# A helical minibinder for ribosome recycling factor

The target is ribosome recycling factor from Buchnera aphidicola.

Target sequence: MIKDILKKYKHKMKYCVNLFLKSILKIRTGRISPNILNEIYIDYYGVKTLISKISNILVKDSNTLKINAFDNSLNKLIEKSIIKSNLGLNPIIVNNSIIVPIPSLTQERRQELLKLTKQESEKYKILIRNLRRDVNNLIKKKLKNKIISENEEKLFQKKNQNFTDFYIDEINNNFLKKEKEIMSL

Starting binder: SKKEEEIEELREEQSEIINEFLEIPKELRGDDDGDEDDYDEAFDDFVAKMEAVDAKIEEVEAQ

Computed backbone of the complex, before any changes:
Amino acid sequence: MIKDILKKYKHKMKYCVNLFLKSILKIRTGRISPNILNEIYIDYYGVKTLISKISNILVKDSNTLKINAFDNSLNKLIEKSIIKSNLGLNPIIVNNSIIVPIPSLTQERRQELLKLTKQESEKYKILIRNLRRDVNNLIKKKLKNKIISENEEKLFQKKNQNFTDFYIDEINNNFLKKEKEIMSL
Amino acid sequence: SKKEEEIEELREEQSEIINEFLEIPKELRGDDDGDEDDYDEAFDDFVAKMEAVDAKIEEVEAQ
């Protein structure tokens, strides 16, 4: 009975850690993606055509996209369309490919992401501590109703604290991993 | 972008759901007289709300 409560709340705490992990994944790190260029069209023989449909857009490195047009004669047209899009991009044609440098993350933006990540980690730690409190209240109630002994109360409270510490540590460790990711940008 | 703004609004909604769960009064969460079912019901409602918003975010990201 009390062991079932502890197992159930371990699962609730794990769910909260998973919510935290999802929330920090949604915090953008500035990783570039071909999707930046998804809304750019060229005028291909009178037909508006997406550049993604006539080229292969690759991530060359952390700050650079590479566009390989299926038809090299389209390279100038693609280049002009990117410039005309007003995304602040300066494509360069090199060896029949188009190289698109992407501006890097500012220090101000990096500090914003660090602050947001820290705020998320603290919020989810509060959730886990709240669940610990609920379990401790249930354990105290079992003692009052003489379902468990005082020694059993102490044992179960210790197990509950160990679960709590484990999941708090999981949040802290994943916060540190995300922090390192943000700092390397 | 319009997608980024929509996702940010949904993330704000999730933050509000978390805050509401944390502010549930002790008597509803089974203070000295509450029971396990009251705690479970509050948590299950919280999970349902969070998962509903997650589904909306995934729809926006897929567009």

Every structure and outcome described here comes from computational prediction, not from measurement.

## The loop and the faces of the two helices

The first variant, D35T, is predicted to be neutral. Binder position 35 lies in the loop between the helices, where aspartate and threonine alike only graze the target's L138 and K141. The starting design stays.

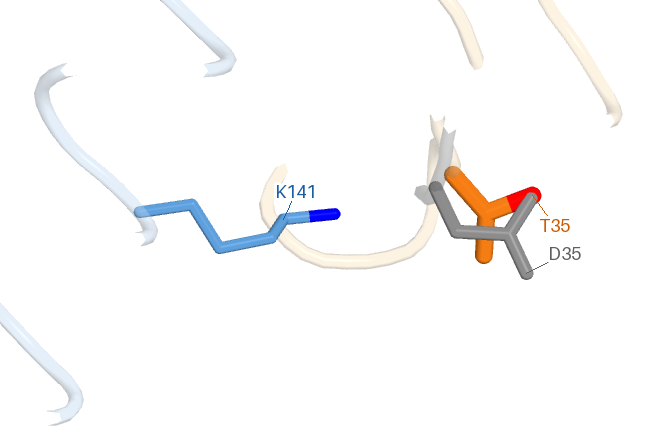
D35T near target K141, with the old side chain in gray, the new one in orange and target residues in blue. Throughout, dashed lines are the polar contacts of just the one model drawn; the text follows the consensus of the predictions, so the two can differ.

E4A/F43G/E51D is predicted to be strongly deleterious, and the variant has no reliable docked position. In the starting binder, E4 on helix 1 makes no steady contact and E51 on helix 2 only brushes target Y15. F43, also on helix 2, rests against the target's K12, Y15, C16 and L131. Glycine removes that ring and tends to weaken a helix, so F43G is the likeliest cause, though it is not tested alone.

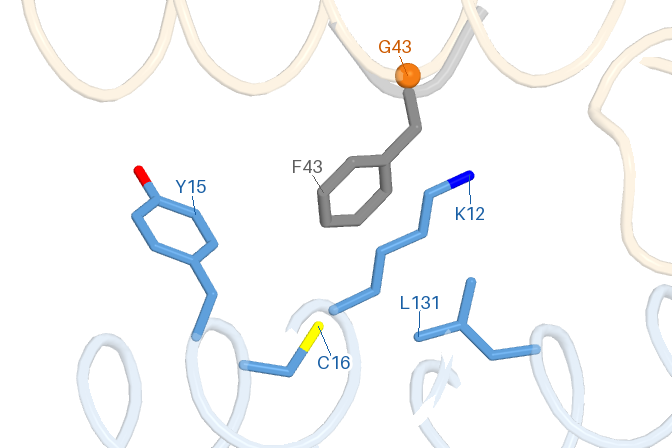
F43G, overlaid on the earlier design's pose, with target K12, Y15, C16 and L131.

For Q14K, on helix 1, the prediction is deleterious. The glutamine has no steady partner, and the lysine barely reaches target S23 and Y124. The binder shifts, gaining some contacts but losing the packing of its R11 on target K26 and its I18 on target K123. Added positive charge may be unwelcome near these lysines.

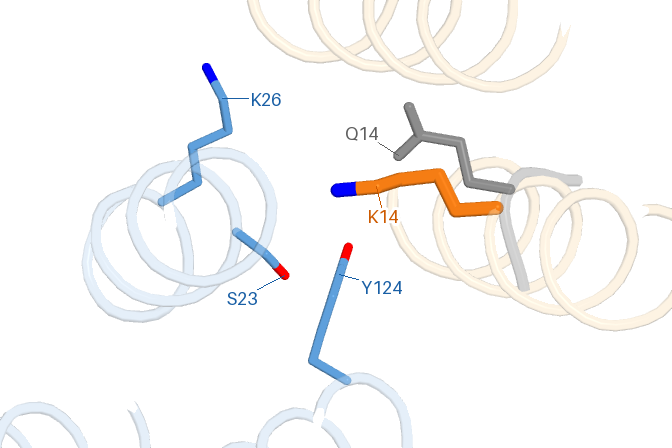
Q14K with target S23, K26 and Y124.

## Helix 2 along the target's K8 to K22 stretch

G34A/V47A/E51D is predicted to be beneficial and becomes the best design so far. In the loop, A34 loses the glycine's backbone hydrogen bond to target K141. On helix 2, A47 still packs against target Y15 and adds a backbone hydrogen bond to it, while D51 both packs against that tyrosine and hydrogen-bonds to it. The shorter side chains may let the helix settle around the ring, but the three changes cannot be credited separately.

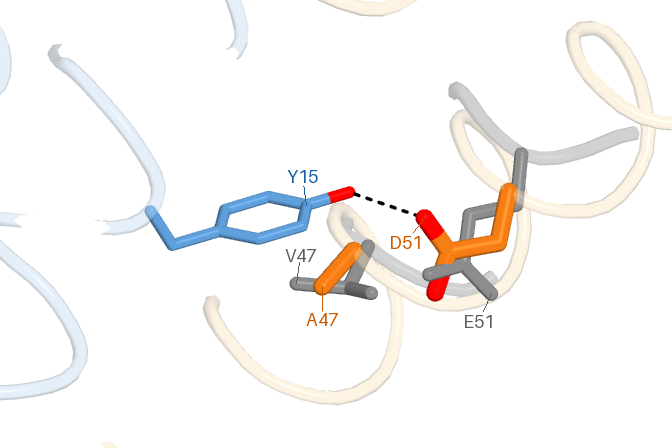
V47A and E51D around target Y15.

D51V, made on this new design, is predicted to be deleterious. Valine cannot accept a hydrogen bond and hardly touches target Y15, and binder Y39 loses its packing on target N130 and L131. This suggests that the aspartate's polar contact is worth keeping.

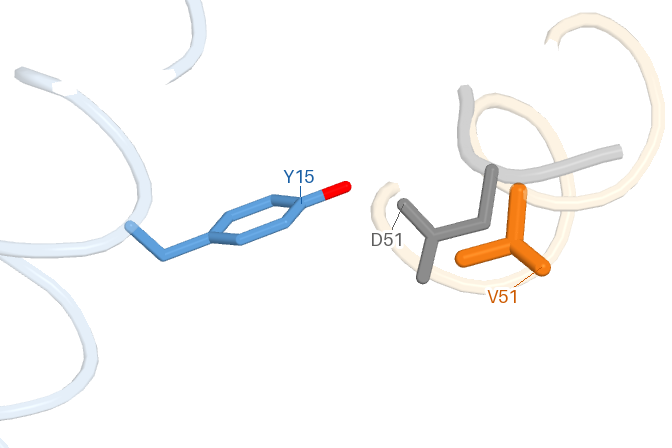
D51V beside target Y15.

The prediction for D40L is deleterious too. Binder D40 forms salt bridges with target K8 and K12, whereas leucine only packs against target Y9 and K12. Hydrophobic contact seems a poor substitute for a carboxylate between two lysines.

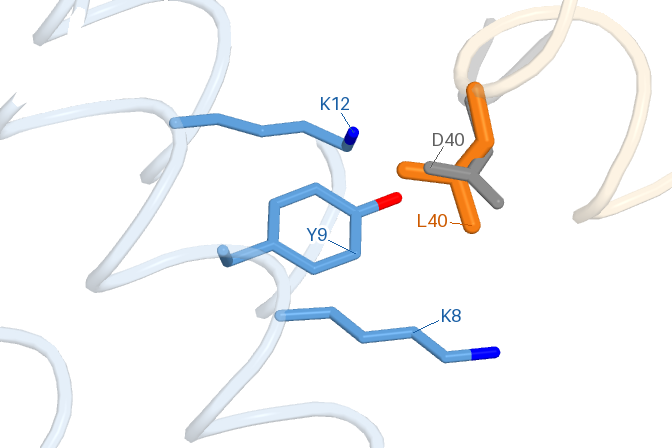
D40L with target K8, Y9 and K12.

D54N, farther along helix 2, is predicted to be beneficial and is carried forward. The change gives up a salt bridge to target K22, and the asparagine only skims that lysine and L19. The binder shifts, however, and helix 1 picks up contacts: binder S15 hydrogen-bonds to target K123, I18 packs on target L127, and L22 trades target K123 for N130. The local contacts do not explain the gain, which may come from this reseating.

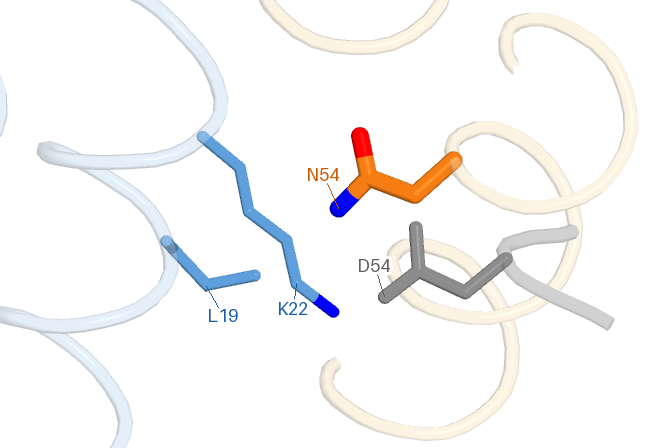
D54N with target L19 and K22.

## Helix 1 and the edges of the site

S15D is predicted to be neutral and is not kept. The serine's hydrogen bond to target K123 becomes a salt bridge, but the new carboxylate also lies close to target E120. Attraction and repulsion plausibly cancel.

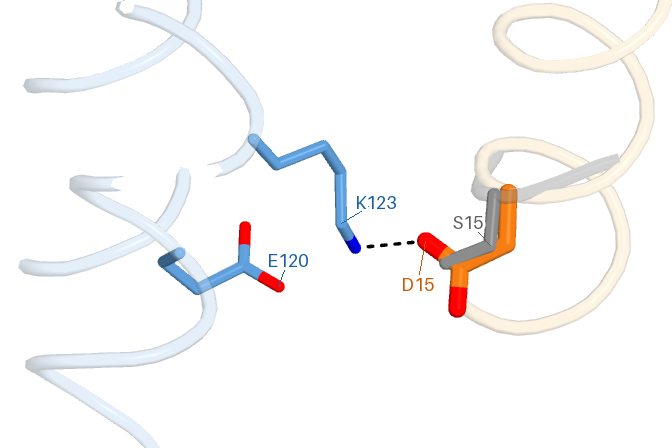
S15D with target E120 and K123.

A beneficial effect is predicted for F21Y, which joins the best design so far. Either ring packs against target L127, and the added hydroxyl shows no hydrogen bond to the target. The one new contact is between binder P25 and target N130, so a small adjustment of helix 1 may be responsible.

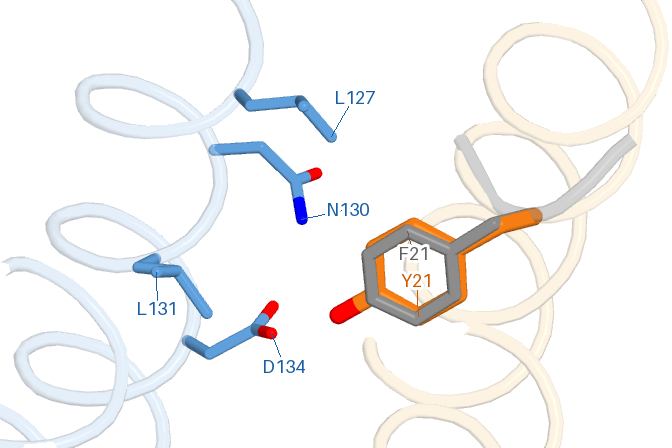
F21Y with target L127, N130, L131 and D134.

R29H/D51F/N54L is predicted to be deleterious. Binder R29, at the end of helix 1, hydrogen-bonds to target N130, forms a salt bridge with D134 and packs on R133 and N137. Histidine packs in the same area without either polar bond. On helix 2, F51 loses the hydrogen bond to target Y15, and L54 makes only glancing contacts. The loss at position 51 echoes D51V, although any of the three changes could contribute.

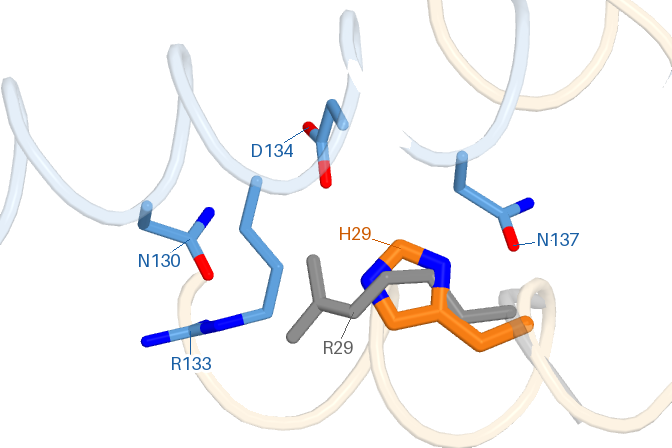
R29H with target N130, R133, D134 and N137.

E4F comes out neutral in the prediction and is set aside. In the best design so far, binder E4 forms a salt bridge with target R28, while phenylalanine finds no steady partner. That peripheral charge pair apparently adds little.

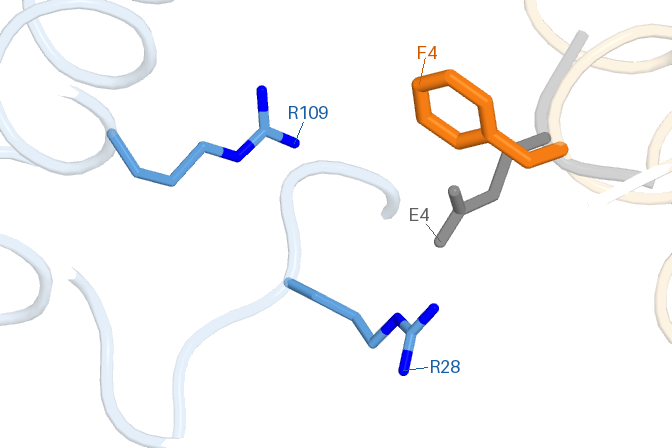
E4F with target R28 and R109.

## Both sides of the loop and the middle of helix 1

R29L/D40E/D51Y is predicted to be strongly deleterious. Binder L29 still packs on target R133 and N137 but makes no polar bonds. E40 keeps the salt bridge to target K12 and loses the one to K8, and Y51 scarcely touches target Y15. Binder F43 also loses contact with target C16. Positions 40 and 51 have each been sensitive to a single change, so their effects may add up here.

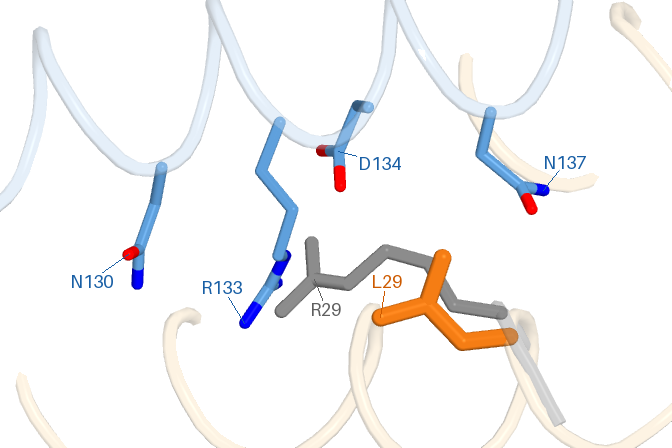
R29L with target N130, R133, D134 and N137.

Reversing a charge with E36K is predicted to be deleterious. At the start of helix 2, binder E36 packs against target I5, K8 and L138 and forms a salt bridge with K8. The lysine holds none of these contacts, probably because K8 repels it. Binder P25 and R29 lose packing as well.

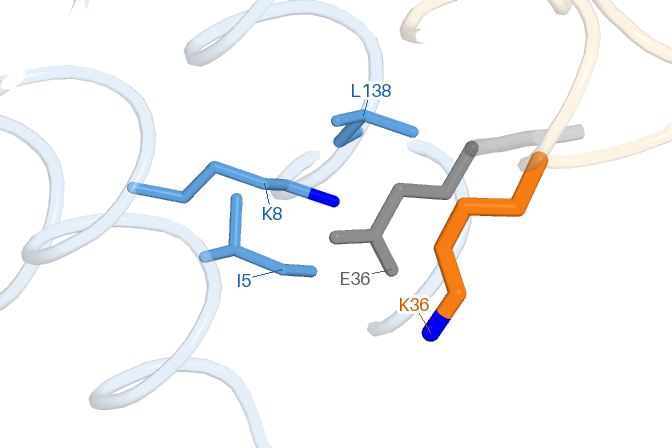
E36K with target I5, K8 and L138.

With I18M, the predicted effect is deleterious. Methionine touches the same target residues as isoleucine, namely K123, Y124 and L127, yet binder L22, P25 and R29 all lose contact with target N130. The compact, branched isoleucine may position helix 1 better than a longer, flexible chain does.

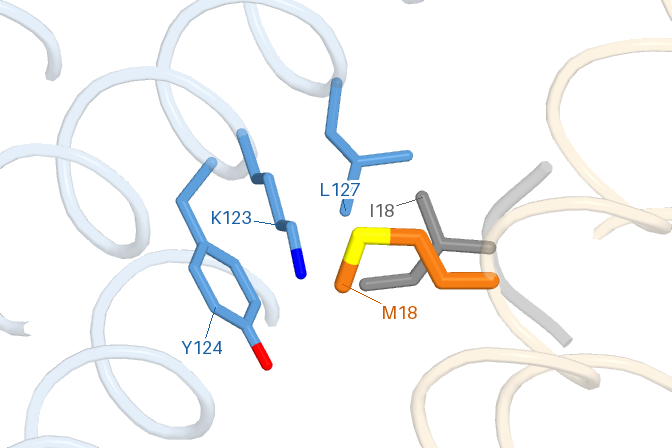
I18M with target K123, Y124 and L127.

R29I is predicted to be neutral, so the arginine stays. Isoleucine loses the bonds to target N130 and D134 but still packs on R133 and N137, while binder P25 moves its contact from target N130 to D134. The arginine's polar bonds therefore look dispensable.

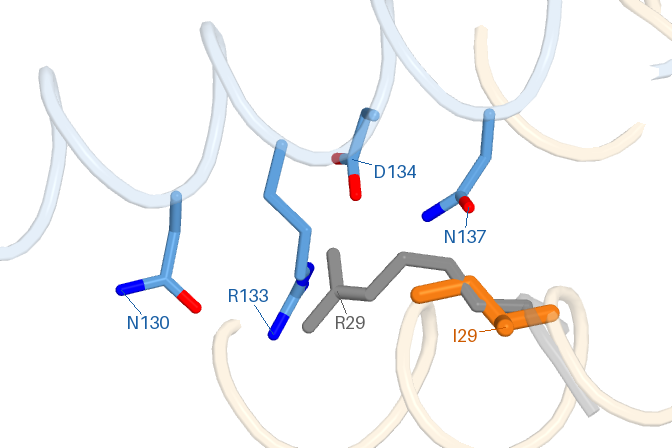
R29I with target N130, R133, D134 and N137.

The prediction for R29M is likewise neutral, and it is not adopted. Of the arginine's contacts, methionine keeps only the packing on target N137. This tolerance suggests that the two triple variants involving position 29 suffered mainly from their other changes.

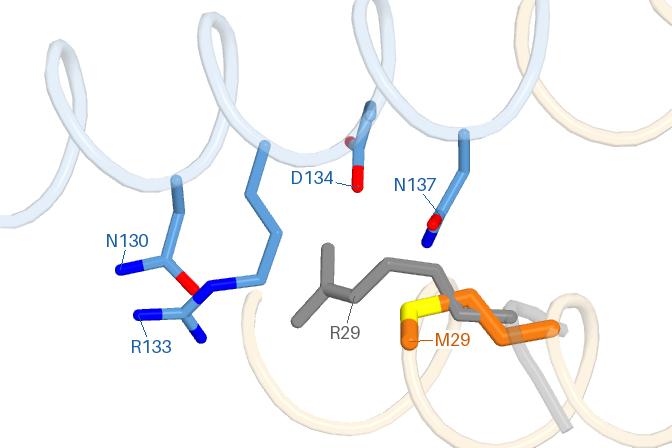
R29M with target N130, R133, D134 and N137.

## What the target wants from a binder

The best design overall carries F21Y/G34A/V47A/E51D/D54N. It is predicted to be a large improvement on the start, with a confidently modelled interface.

Final binder: SKKEEEIEELREEQSEIINEYLEIPKELRGDDDADEDDYDEAFDDFAAKMDAVNAKIEEVEAQ

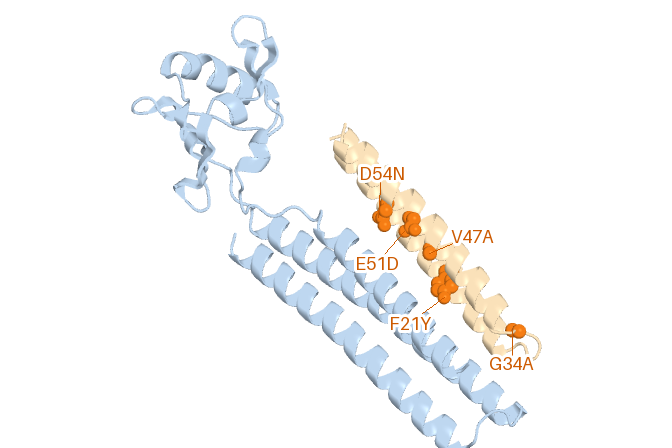
The final complex, with the target in pale blue, the binder in pale orange and the side chains that differ from the start as orange spheres.

The predictions favor a hydrophobic center built from both binder helices. On helix 1, they prefer isoleucine to methionine at 18 and tyrosine to phenylalanine at 21, both packing on target L127. On helix 2, F43 covers target K12, Y15, C16 and L131, and glycine there is probably best avoided. Binder L22, Y39, F46 and M50 add packing but were never varied.

Around that center, the predictions favor E36 and D40 on the binder, facing the target's K8 and K12. Target Y15 appears best served by a small residue at binder position 47, a change never tested alone, and by a hydrogen-bonding aspartate at 51. Neutral asparagine is preferred to aspartate at 54.

Binder positions 4, 15, 29 and 35 tolerate the single changes tried, and the salt bridges lost at 4, 29 and 54 bring no predicted penalty. The predictions disfavor lysine at binder positions 14 and 36, leucine at 40, and hydrophobic or aromatic side chains at 51.